# Tuning a minibinder against an ATP-binding cassette protein

The target is an ATP-binding cassette domain-containing protein from Fructilactobacillus sanfranciscensis.

Target sequence: MLKLSGIKMDFDTPVLRNINLQVSANERIAFLGSNGAGKTTLVRIISGSLKPTSGTVERNYNQNLDFGLMTKENTLIESFRVSEMIELTISLNKLTNVNIDEVLNEFGLLDKKKQFVSALSGGQKRKLDLLISSIKPSKLLILDEPTVGMDLETIDFFWRYMDQIKGTVITITHDFNQIDHYFD

Starting binder: QYFIDDKLEIEENDDGTITMKFKSYEFYFDKNLDLISAIDVKKGKKIDATNSQFKRFLLAIFFR

Backbone model:
Amino acid sequence: MLKLSGIKMDFDTPVLRNINLQVSANERIAFLGSNGAGKTTLVRIISGSLKPTSGTVERNYNQNLDFGLMTKENTLIESFRVSEMIELTISLNKLTNVNIDEVLNEFGLLDKKKQFVSALSGGQKRKLDLLISSIKPSKLLILDEPTVGMDLETIDFFWRYMDQIKGTVITITHDFNQIDHYFD
Amino acid sequence: QYFIDDKLEIEENDDGTITMKFKSYEFYFDKNLDLISAIDVKKGKKIDATNSQFKRFLLAIFFR
Repeated sequence: MLKLSGIKMDFDTPVLRNINLQVSANERIAFLGSNGAGKTTLVRIISGSLKPTSGTVERNYNQNLDFGLMTKENTLIESFRVSEMIELTISLNKLTNVNIDEVLNEFGLLDKKKQFVSALSGGQKRKLDLLISSIKPSKLLILDEPTVGMDLETIDFFWRYMDQIKGTVITITHDFNQIDHYFD
Repeated sequence: QYFIDDKLEIEENDDGTITMKFKSYEFYFDKNLDLISAIDVKKGKKIDATNSQFKRFLLAIFFR
């Protein structure tokens, strides 16, 4: 499904030396660590936005159609209403039969449907970003520090939602306490 | 010219740039599918759009 073999990435200094990784379908995988440059570089290689210095990436999925990414920083349009962000995402992904109110209610955002994204709290923006990144079924979803800015109730929602997502999910985080609880 | 649904239209201009129309919003992309700017045409105001999620979708449309 995804296989990294001998991945090396050099800029001015080595950032990745010899990364070997094999990810099967329908897995939940956590990448731990404080090395932001290495994690960011790995995400960019997996997403296809960066070519490794050496090594191979093998994908058994369409990189443009079957891949989802929730970045560490929000990519929301602050001047859009919440409903407009979801409608744009639905149109871009050619989704049909999506009940916007039902999806918003699941994420606890129904009462924010007509609000501007700029008016949302940081945690609410992270939930909306998660919704948008995961609304289209994908074979591989990468979540980069997804719980940053979430309160405890929202973090609890996130992990319950993770149980429902189909396909493979890679979560990148430095929070070891949450990892021990979820990935035992 | 690509009609995605009743809300979203994508047009390749003569110079190779791309115009995406969504409701009253227009998004302009260069030849590399990088976002140049976005505007609310009804209000005549620029909007704060970023490029990261659009490029993969445009690549899927033009380079399937």

Every structure and binding outcome here was computed, not measured.

## Trial 1: Lys7Asn + Phe22Tyr

The binder's Lys7, in a loop, formed a salt bridge with target Glu87, while Phe22, on strand 3, packed against target Phe80, Glu87 and Leu88. The variant was a far looser predicted binder than the starting design. Tyr22 hydrogen-bonded to the target's Leu88 backbone, but the salt bridge vanished, as did binder Tyr25's contacts with target Glu84. The added hydroxyl may have disturbed a snug site.

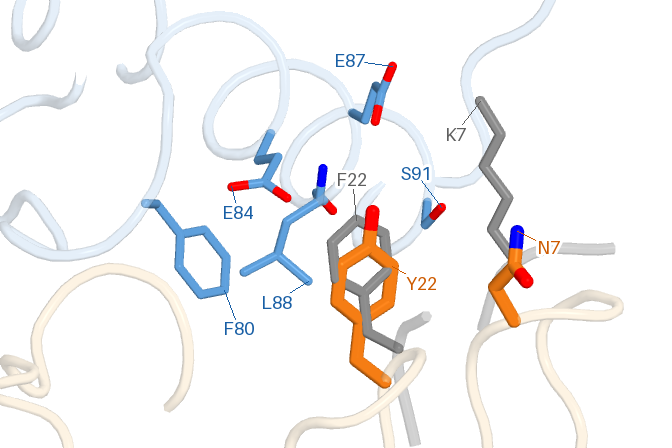
Phe22Tyr and Lys7Asn near target Phe80, Glu87 and Leu88, with old side chains gray, new ones orange and target residues blue. Dashes in these pictures mark polar contacts in a single prediction; some don't hold up in repeat predictions, and the text doesn't count them.

## Trial 2: Ile4Phe + Phe22Met

The binder's Ile4, on strand 1, lay against target Lys94, and Phe22 against target Phe80, Glu87 and Leu88. The changes greatly weakened predicted binding, and no reliable pose emerged. Flexible methionine may be a poor substitute for a flat ring, though Phe4 could also have been responsible.

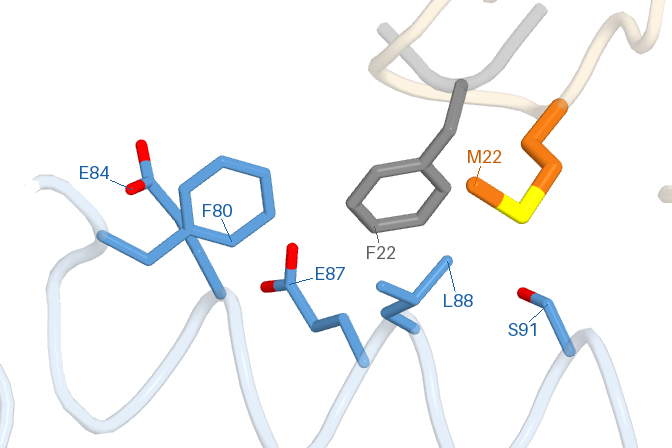
Phe22Met with target Phe80, Glu84, Glu87, Leu88 and Ser91.

## Trial 3: Ile47Asn + Arg56Met

The binder's loop residue Ile47 only grazed target Ile77, Ser79 and Phe80, while Arg56, on the helix, packed against target Phe67. This pair shifted predicted binding sharply for the worse. The binder could not be placed confidently, leaving no contacts to explain why.

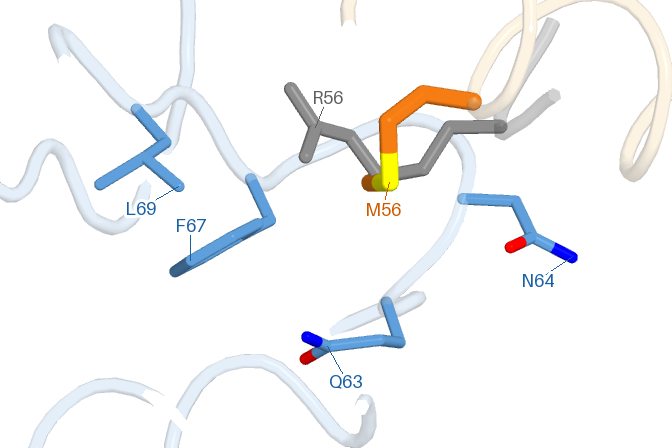
Arg56Met with target Gln63, Asn64, Phe67 and Leu69.

## Trial 4: Phe22His + Ala60Asn

The binder's Phe22 sat against target Phe80, Glu87 and Leu88, and helical Ala60 touched target Leu65. With these changes, modelled binding was far weaker than for the best design so far, and the pose was uncertain. Both put polar groups beside hydrophobic surface, where shedding water was probably costly.

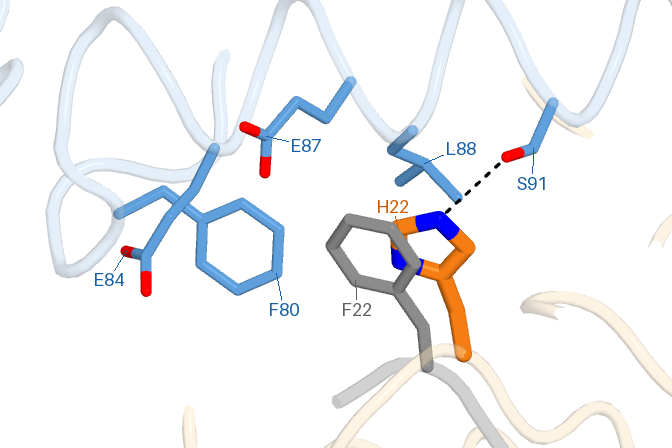
Phe22His with target Phe80, Glu84, Glu87, Leu88 and Ser91.

## Trial 5: Ile4His + Thr50Asp

The binder's Ile4 packed against target Lys94, and loop residue Thr50 brushed target Thr75. Introducing the pair lowered predicted affinity. Neither new residue made a lasting contact, and the binder shifted. Its Phe3 reached target Ile90 and Ile100, but Phe27 and Ala49 left target Ile77, and Phe54 left target Leu88, apparently a poor exchange.

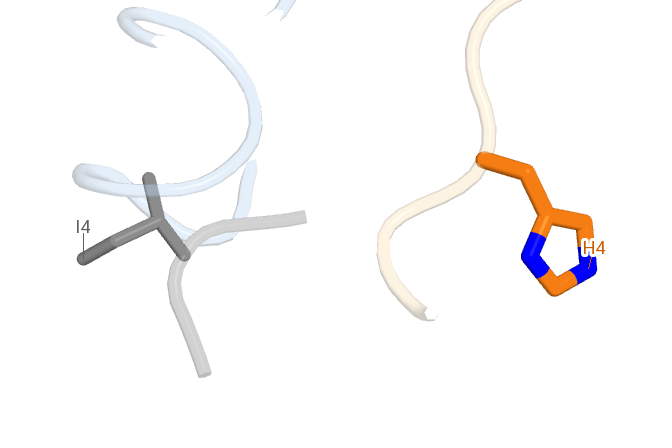
Ile4His, with the old binder laid onto the new pose and no target residue close enough to draw.

## Trial 6: Met20Gln + Tyr25Leu

The binder's Met20, on strand 3, lightly touched target Leu88 and Leu92. Tyr25, on strand 4, packed against target Phe80 and Glu84 and hydrogen-bonded to the latter. Predicted binding afterwards was far worse, with no dependable pose. Leucine lacks tyrosine's ring and hydroxyl, and glutamine is polar company for two leucines, so either could have hurt.

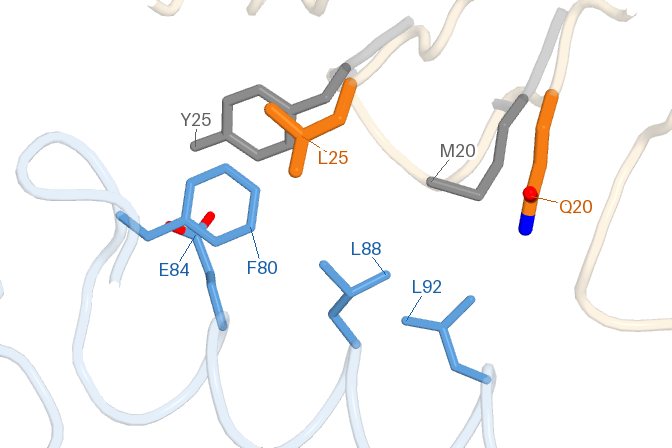
Tyr25Leu and Met20Gln, laid onto the earlier design's pose, with target Phe80, Glu84, Leu88 and Leu92.

## Trial 7: Ile4Val + Asp5Gln

On the binder's strand 1, Ile4 touched target Lys94, while Asp5 packed against and hydrogen-bonded to target Ser91. The result was a looser predicted binder. Gln5 took over the Lys94 contact from the shortened Val4, but the Ser91 hydrogen bond and binder Lys7's salt bridge disappeared. Those polar losses plausibly explained the decline.

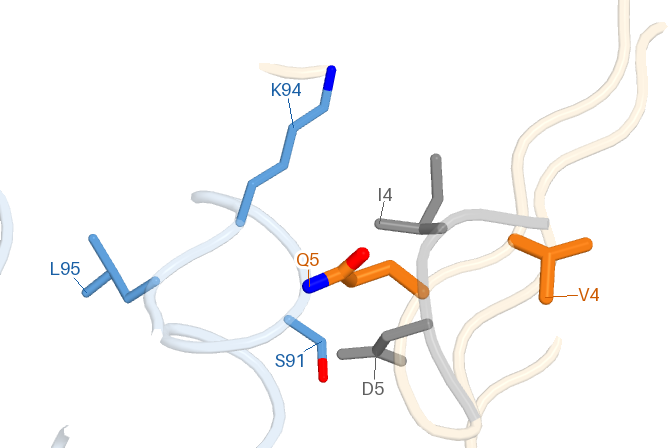
Asp5Gln and Ile4Val with target Ser91, Lys94 and Leu95.

## Trial 8: Arg56Gln + Arg64Asn

The binder's Arg56 rested on target Phe67, and its terminal Arg64 had no persistent contact. The changes strengthened predicted binding, and this became the best design so far.

Gln56 hydrogen-bonded to the backbone of target Gln63, Asn64 and Phe67. The binder's new Asn64 hydrogen-bonded to target Asn62 and packed against target Leu65. Amides both donate and accept hydrogen bonds, which likely suited this loop-rich stretch, although the trial could not separate their contributions.

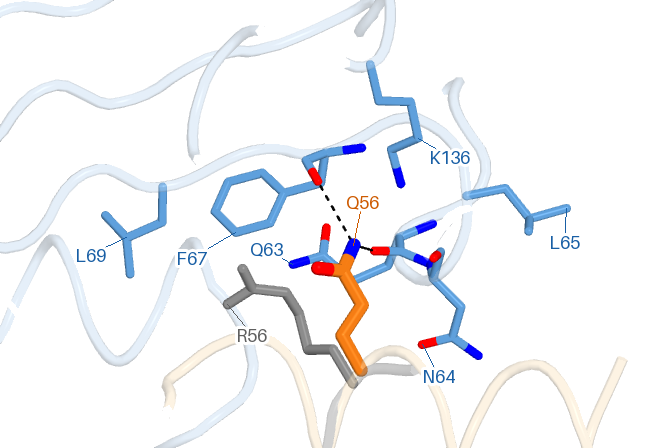
Arg56Gln with target Gln63, Asn64, Leu65, Phe67, Leu69 and Lys136.

## Trial 9: Phe22Asp + Phe57Tyr

The binder's Phe22 covered target Phe80, Glu87 and Leu88, and helical Phe57 packed against target Leu92. Placed in the best design so far, the pair shifted modelled binding steeply downward, leaving no trustworthy pose. Asp22 would bring negative charge beside Glu87 and remove a hydrophobic ring, while Tyr57 might bury a hydroxyl.

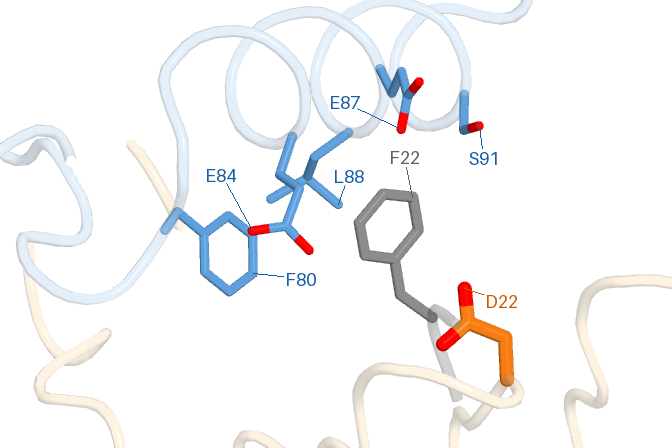
Phe22Asp, laid onto the earlier design's pose, with target Phe80, Glu84, Glu87, Leu88 and Ser91.

## Trial 10: Gln56Tyr + Phe57Met

The binder's Gln56 bonded to the target backbone, and Phe57 touched target Leu92. With both replaced, predicted binding was far weaker. Tyr56 reached target Ser47, Phe67 and Leu69, and Met57 packed against target Leu92 and Asn93. However, the backbone hydrogen bonds were gone, along with binder Asn64's bond to target Asn62. The new contacts apparently could not replace that network.

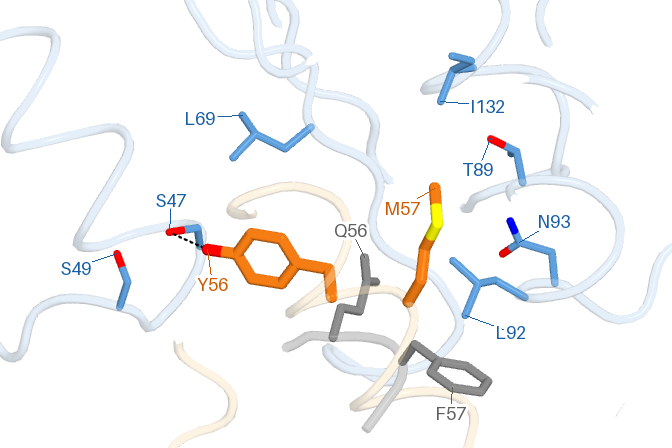
Gln56Tyr and Phe57Met near target Ser47, Leu69, Leu92 and Asn93.

## Trial 11: Tyr25Glu + Ile61Phe

The binder's Tyr25 contacted target Phe80 and Glu84, while helical Ile61 skimmed target Lys94. Introducing these changes reduced computed affinity. Glu25 still touched Phe80, but put its negative charge near Glu84, probably turning a hydrogen bond into repulsion. Phe61 found no stable partner.

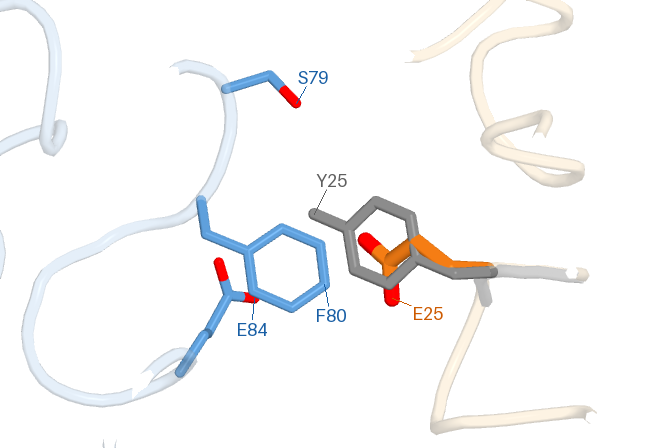
Tyr25Glu with target Ser79, Phe80 and Glu84.

## Trial 12: Leu8Lys + Asn64Gln

The binder's Leu8, on strand 2, packed against target Ser91 and Leu92, and its Asn64 contacted target Asn62 and Leu65. Predicted binding was far worse than that of the best design so far, and the pose was unresolved. A charge against Leu92 seemed the likelier cause, though the longer amide may have contributed.

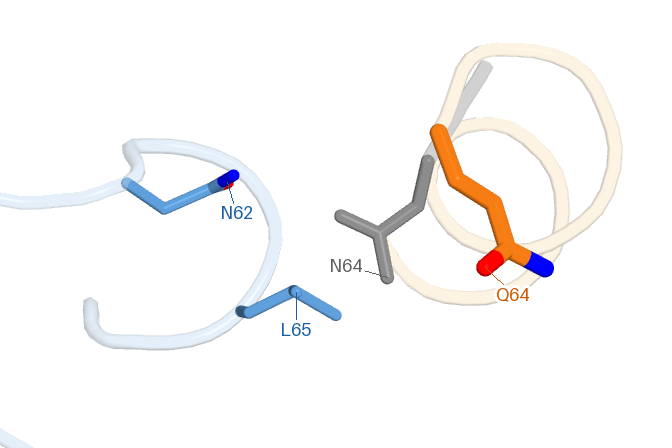
Binder Asn64Gln with target Asn62 and Leu65.

## Trial 13: Phe57Leu + Ala60Leu

On the binder's helix, Phe57 met target Leu92, and Ala60 now only grazed target Asn64 and Leu65. The variant was predicted to bind more loosely. Leu57 kept the Leu92 contact and Leu60 packed against both target neighbours, but binder Asn64 lost its bond to target Asn62. Bulk at 60 may have displaced the binder's tail, or leucine may have filled position 57 less well.

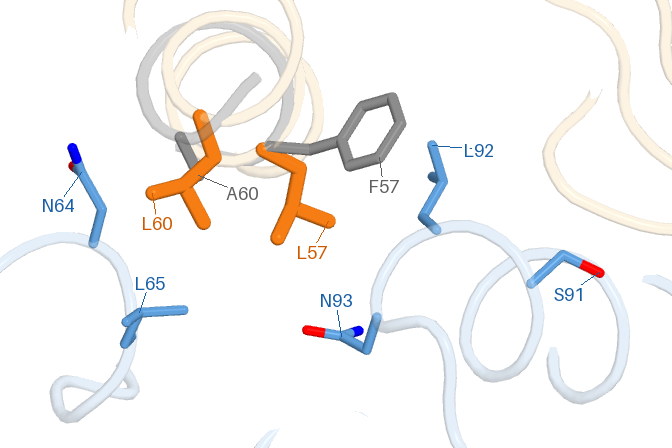
Ala60Leu and Phe57Leu near target Asn64, Leu65 and Leu92.

## Trial 14: Lys7Asn + Asn51Phe

By now the binder's Lys7 only brushed target Glu87 and Ser91, and loop residue Asn51 scarcely reached target Thr75 and Met85. The changes strengthened predicted binding, and both were carried forward.

Phe51 packed against target Ile77, Met85, Leu88, Leu92 and Ile132, and binder Met20 settled onto Leu92. Filling this hydrophobic pocket was the likely benefit, though Phe51 was never tried alone. Asn7 merely grazed Ser91, and unlike in trial 1, there was no steady salt bridge to lose.

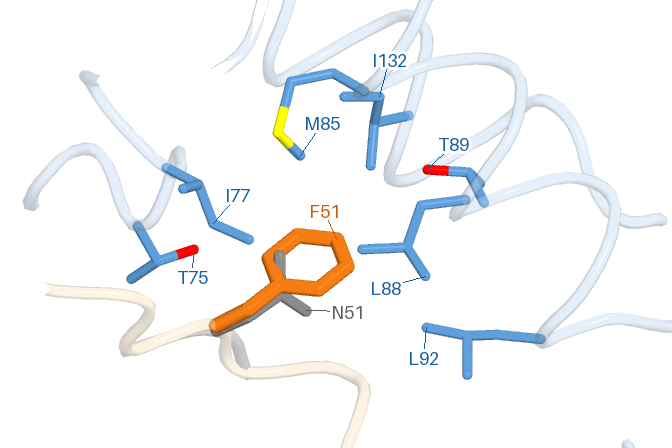
Asn51Phe with target Ile77, Met85, Leu88, Leu92 and Ile132.

## Trial 15: Ser52Ile + Ala60Gly

The binder's loop residue Ser52 hydrogen-bonded to target Thr75, and Ala60 lightly touched target Asn64 and Leu65. The pair left predicted binding about where it was and was not kept. Ile52 traded the hydrogen bond for packing against target Leu69 and Thr75, perhaps an even exchange, while Gly60 had little contact.

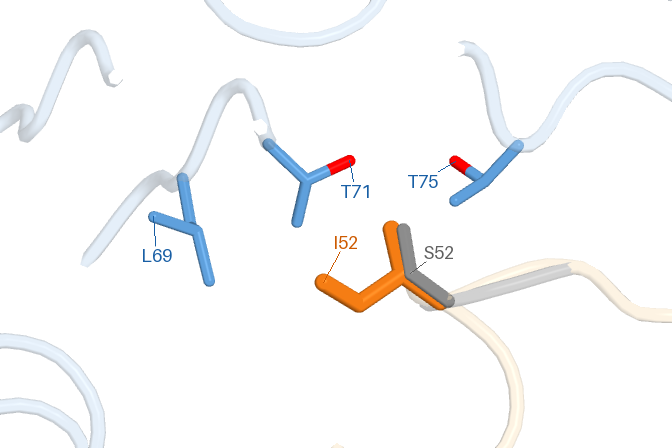
Ser52Ile with target Leu69, Thr71 and Thr75.

## What the predictions favor

The best design overall came from trial 14 and carried Lys7Asn + Asn51Phe + Arg56Gln + Arg64Asn. Its predicted binding was far better than that of the start, with a confidently modelled interface.

Final binder: QYFIDDNLEIEENDDGTITMKFKSYEFYFDKNLDLISAIDVKKGKKIDATFSQFKQFLLAIFFN

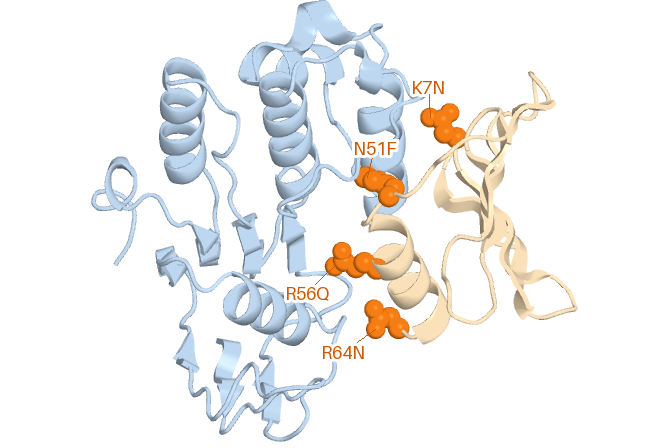
The final complex, with the target pale blue, the binder pale orange and side chains that differ from the start as orange spheres.

Changes always came in pairs, so preferences at single positions are inferences. The predictions favor hydrophobic cover for target Leu88, Leu92 and their neighbours, supplied by binder Leu8, Met20 and phenylalanines at 22, 51, 54 and 57. Every variant that replaced Phe22 or Phe57 fared worse.

Around that core, they favor well-matched polar groups on the binder: Asp5 for target Ser91, Lys23 for Glu87, Tyr25 for Glu84, Gln53 for Asn93, and Gln56 for the backbone around Gln63 to Phe67. Binder Ile4 is best kept against target Lys94, whereas position 52 appears tolerant. The contacts of binder Asn64 did not persist in the final model, leaving its role less certain.

The predictions argue against polar or charged side chains in the hydrophobic core, acids facing target Glu84 or Glu87, and bulky residues at binder positions 56 and 60 that add packing at the expense of hydrogen bonds.